Student: The target is a bacterial MoaD/ThiS family protein: METIMTRILYFGRVGERLGPDGRLELPVGGLAVREIRRRLAARDEVAADALLRPDVRASVDLVVVGEDALARPDQEIAFFSLFSGG

The starting binder is a nanobody, numbered sequentially rather than by an antibody scheme: QVQLQESGGGLVQAGGSLRLSCAVSGSLSDIYLMDWYRQAPGKQRELVASLPKYGPANYADSVKGRFTITRDNAKNTVYLQMNSLKPEDTAVYYCHALALVYVGEERIEYYWGQGTQVTVSS

Where do they meet?

Tutor: The nanobody covers the target's strand residues Phe11, Arg57 and Phe80, its loop around Leu62, and its tail around Leu82 and Ser84. All structures and outcomes here are computed, not measured. Each mutant is compared with the baseline, the best design so far.

Student: What happens when the binder takes Y32S, L33V and Y110F?

Tutor: The calculation strongly disfavors them. Tyr32 and Leu33 originally lie against the target's Leu82, and Tyr110 hydrogen-bonds to its Glu76, which Phe cannot do. The mutant has no reliable pose, and no single mutation can be blamed.

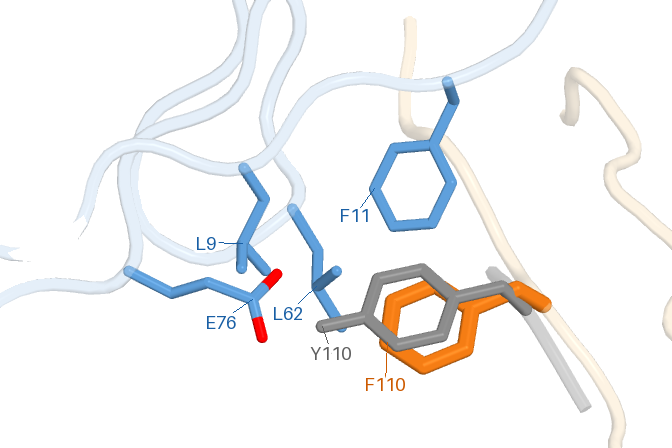
Y110F near Leu9, Phe11, Leu62 and Glu76, with the old side chain gray, the new one orange and target residues blue. The close-ups each come from a single predicted structure, whose polar contacts are dashed; the text counts only contacts that most of the models share.

Student: And Y54D with E109N?

Tutor: Predicted affinity is about unchanged, so the baseline stays. Tyr54 only grazes the target's Leu82, and Asp54 makes no lasting contact. Asn109 brushes the target's Leu62, where Glu109 held nothing. Both positions seem peripheral.

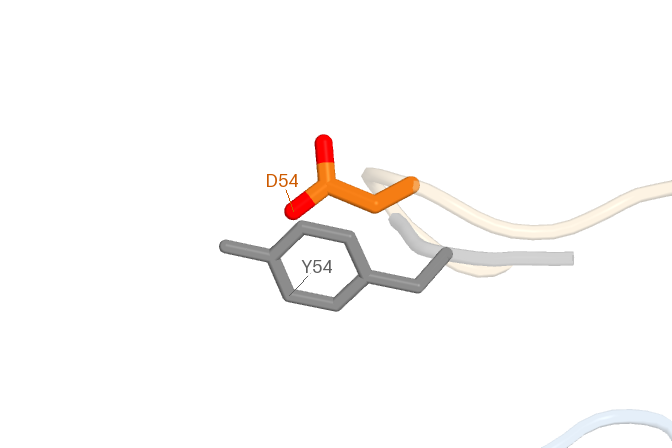
Y54D, with no target residue near enough to draw.

Student: How about P52R and R107S?

Tutor: They are expected to reduce affinity sharply. Pro52 rests on the target's Ser84 and Arg107 on its Leu62, but the mutant cannot be placed with confidence. Arg may crowd the tail, or Ser may offer too little surface.

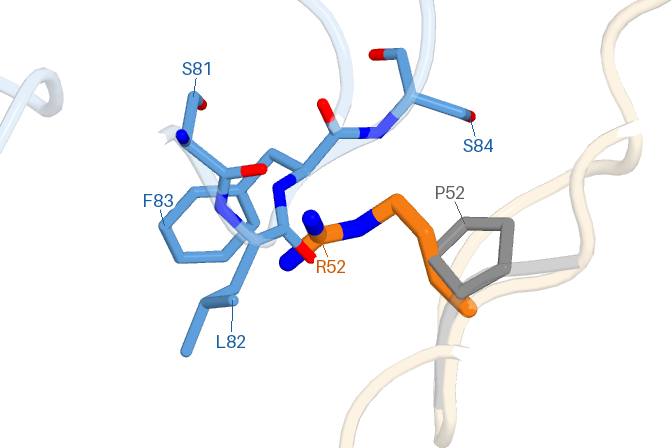
P52R laid onto the earlier pose, by the target's Ser81 to Ser84.

Student: What does P56G do?

Tutor: It is disfavored by the calculation. Gly keeps the backbone hydrogen bond to the target's Ser84 but loses proline's packing there. It probably also loosens CDR2.

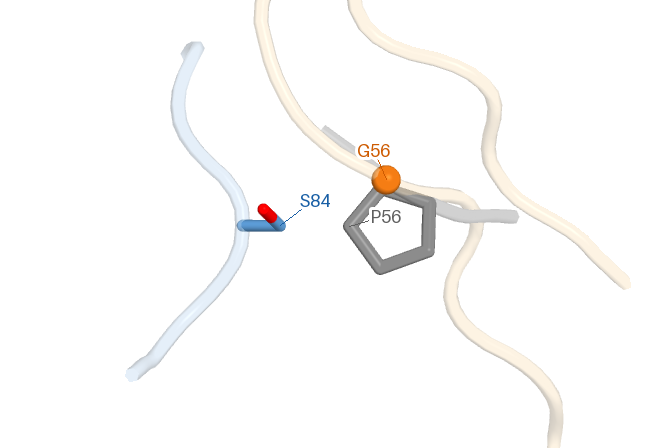
P56G beside the target's Ser84.

Student: What about L33F?

Tutor: A large drop in affinity is expected. Leu33 touches the target's Phe11 and Leu82, whereas Phe33 meets Gly12 instead, and the binder's Pro56 loses its bond to Ser84. The ring seems too bulky for this spot.

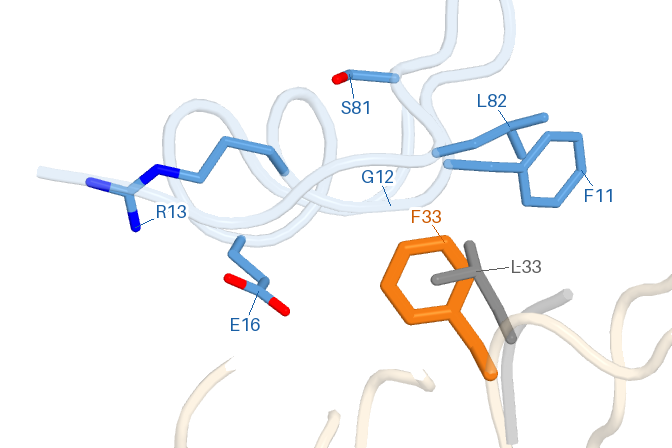
L33F among the target's Phe11, Gly12 and Leu82.

Student: And G55N with E106Q?

Tutor: This pair is heavily disfavored by the calculation. Gln106 keeps its backbone pairing with the target's Val64, but the salt bridge to the target's Arg57 becomes a neutral hydrogen bond. Asn55 skims Leu82 and Phe83 in the tail, where Gly skimmed Ser84. The pose shifts and Pro56 loses its hydrogen bond. The lost charge is a plausible cause, though Asn55 may contribute.

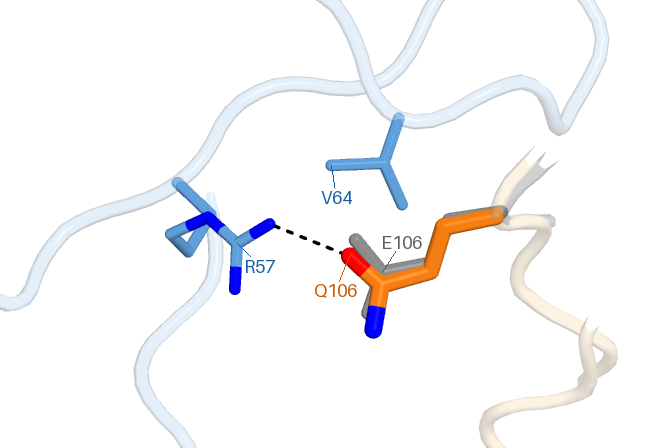
E106Q with the target's Arg57 and Val64.

Student: How does L33K fare?

Tutor: It is expected to reduce affinity greatly, and no dependable pose emerges. A long, charged side chain probably suits the target's greasy Phe11 and Leu82 poorly.

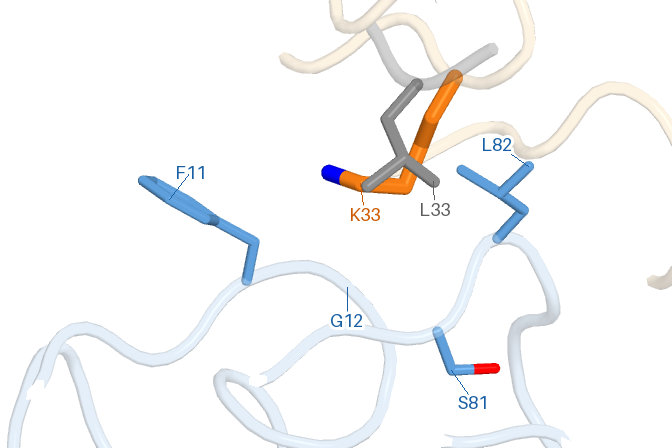
L33K near the target's Phe11, Gly12, Ser81 and Leu82.

Student: What about N58Y?

Tutor: The calculation favors it, and it becomes the baseline. Asn58 lies against the target's Ser84, while Tyr58 reaches Glu16 on a target helix, probably laying its broad ring along that side chain. The binder's Tyr110 also picks up the target's Leu9. Pro56 loses its bond to Ser84 here too, so that loss alone need not be costly.

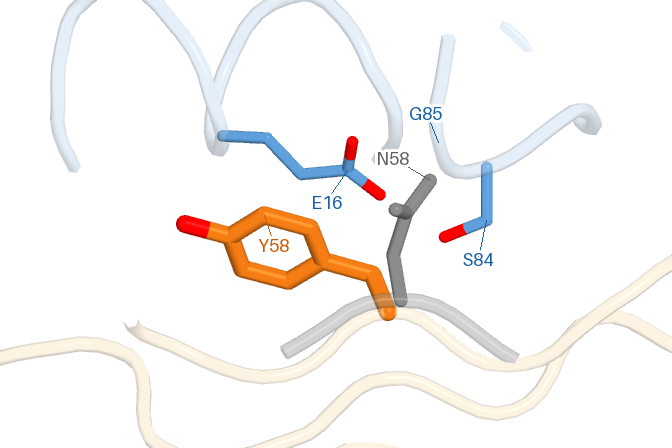
N58Y with the target's Glu16, Ser84 and Gly85.

Student: With Tyr58 in place, what do Y32T and R107V do?

Tutor: They are expected to reduce affinity substantially. Thr32 hardly reaches the target's Leu82, which Tyr covered. Val107 touches the target's Leu62 and Val63 just as Arg does. The contacts explain little of so large a drop.

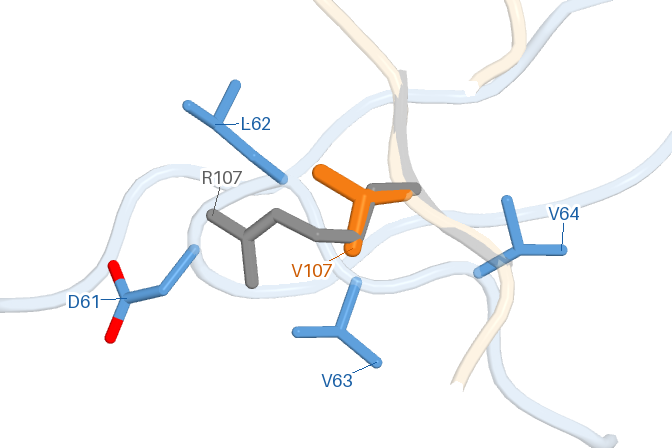
R107V beside the target's Asp61 to Val64.

Student: And Y58T with E106L?

Tutor: The calculation strongly disfavors them and finds no trustworthy pose. Thr lacks the ring that meets the target's Glu16, and Leu cannot form a salt bridge with its Arg57. Either loss could matter.

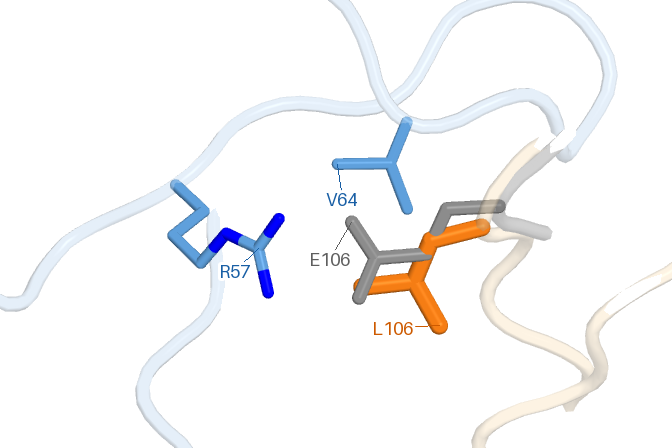
E106L laid onto the earlier pose, near the target's Arg57 and Val64.

Student: What happens with P52A and L98F?

Tutor: Together they are expected to enhance affinity, and both carry forward. Leu98 touches only the target's Phe11, while Phe98 also reaches Phe80 and Leu82, apparently filling out a hydrophobic cluster. Ala52 keeps proline's contact with the target's Ser84, adds Phe83, and makes a backbone hydrogen bond to Ser84, perhaps because Ala has the amide hydrogen that Pro lacks. Pro56 regains its bond too, although Tyr110 lets go of the target's Leu9 and Leu62. The credit cannot be divided.

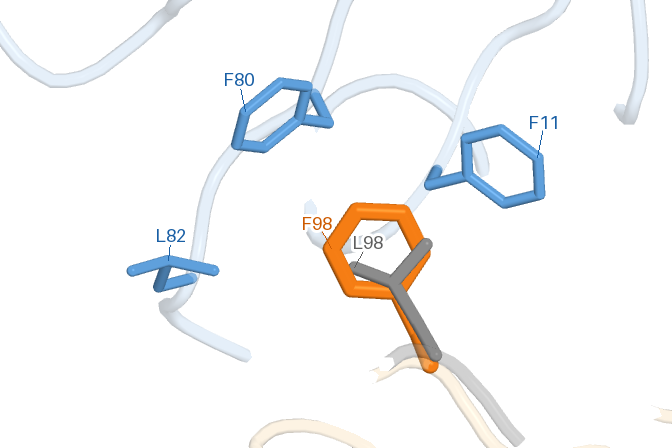
L98F among the target's Phe11, Phe80 and Leu82.

Student: How about L33G, L100F and I108V?

Tutor: Expected affinity falls steeply, and the pose becomes uncertain. In the baseline, Leu33 touches the target's Phe11 and Gly12, Leu100 its Phe80 and Leu82, and Ile108 its Ser59, Leu62 and Phe80. Trimming two side chains while enlarging another may spoil that fit.

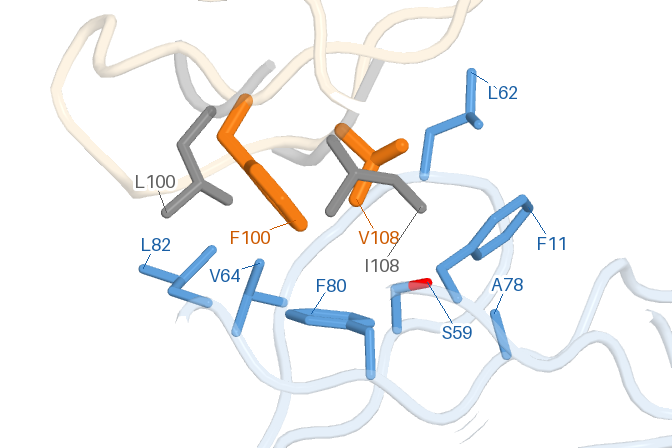
I108V and L100F near the target's Ser59, Leu62, Phe80 and Leu82.

Student: And A57I with Y110H?

Tutor: That mutant is disfavored by the calculation. His110 stays on the target's Phe11 but loses tyrosine's contact and hydrogen bond with Glu76, probably because it is shorter. The binder's Ile57, like Ala, only skims the tail. Ala52's hydrogen bond and Arg107's contact with the target's Leu62 also disappear, so the cause may be shared.

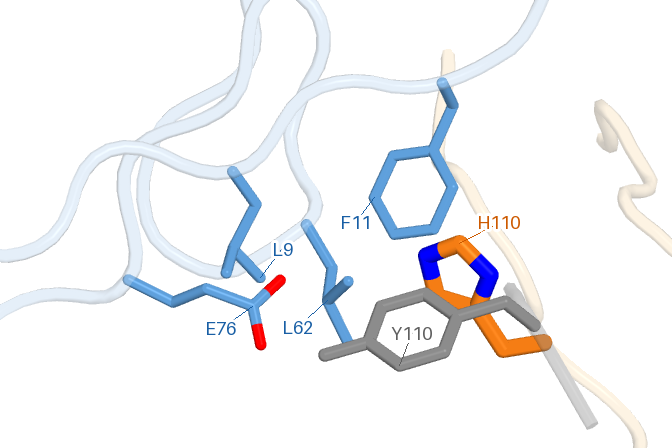
Y110H with the target's Leu9, Phe11, Leu62 and Glu76.

Student: What does L33T do?

Tutor: The calculation is essentially indifferent, so Leu stays. Thr gives up the target's Phe11 and Gly12, while Tyr110 regains Leu9. With Phe98 present, Leu33's contacts seem dispensable. The earlier Phe and Lys may have hurt by intruding, though they were on a different baseline.

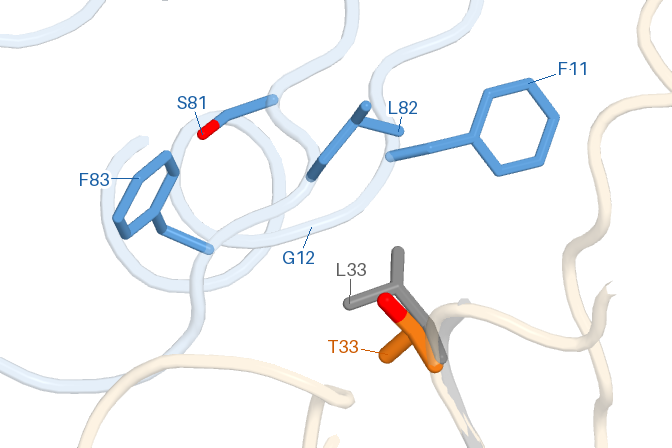
L33T near the target's Phe11, Gly12 and Leu82.

Student: And Y32F?

Tutor: No real change in affinity is expected, and the baseline stands. Either ring lies on the target's Leu82, so the hydroxyl appears to add little.

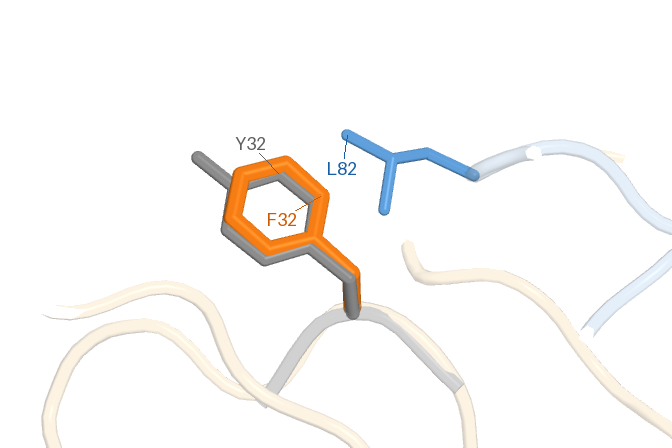
Y32F against the target's Leu82.

Student: What about Y32D, M34L and Y54E?

Tutor: This combination is favored by the calculation and becomes the baseline. Asp32 still contacts the target's Leu82, so a ring is not required there. Glu54 settles against its Phe83, which Tyr only brushed. Neither Met34 nor Leu34 holds the target. No new salt bridge appears, and the contacts do not show which mutation helps.

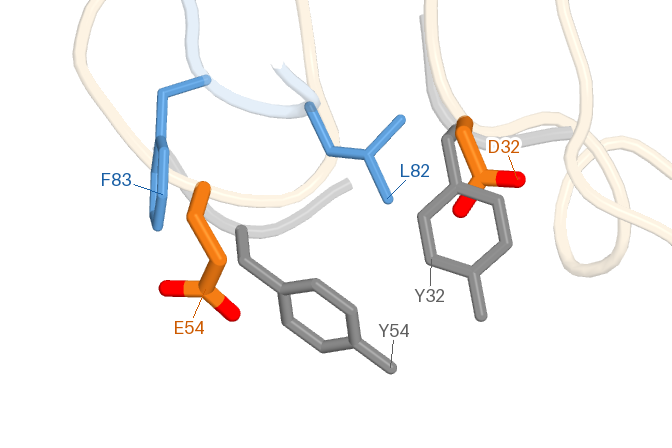
Y54E and Y32D by the target's Leu82 and Phe83.

Student: Which design is best overall?

Tutor: That one, carrying Y32D, M34L, P52A, Y54E, N58Y and L98F. It is strongly favored over the start, and its interface is predicted with confidence.

Its sequence is: QVQLQESGGGLVQAGGSLRLSCAVSGSLSDIDLLDWYRQAPGKQRELVASLAKEGPAYYADSVKGRFTITRDNAKNTVYLQMNSLKPEDTAVYYCHAFALVYVGEERIEYYWGQGTQVTVSS

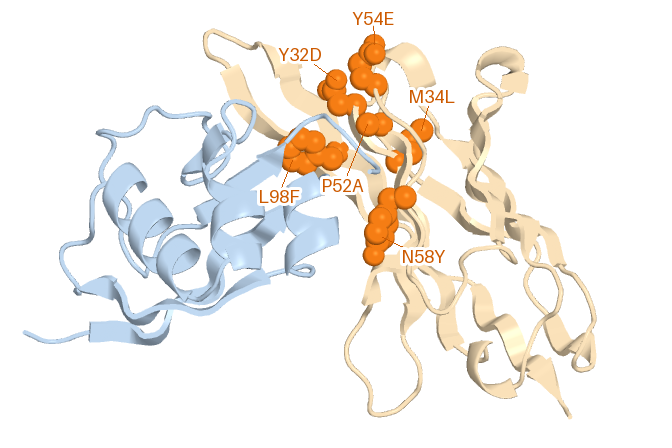
The final complex, with the target pale blue, the binder pale orange and the changed side chains as orange spheres.

Student: So what does this target want from a binder?

Tutor: The predictions favor hydrophobic CDR3 side chains on the target's Phe11, Phe80 and Leu82, supplied here by Phe98, Leu100 and Ile108. The backbones of binder residues 106 and 108 pair with the target's Val64 and Leu62. Nearby, the favored designs keep Arg107, an acidic Glu106 facing the target's Arg57, and Tyr110 reaching its Glu76, although these were only changed alongside other mutations.

In CDR2, the predictions favor Tyr58 against the target's Glu16, and Pro56 with a small residue at 52 along its Ser84. Binder positions 32 and 54 can accept acids. Avoid Phe or Lys at 33 and Gly at 56, and be wary of Arg at 52 or losing the charge at 106.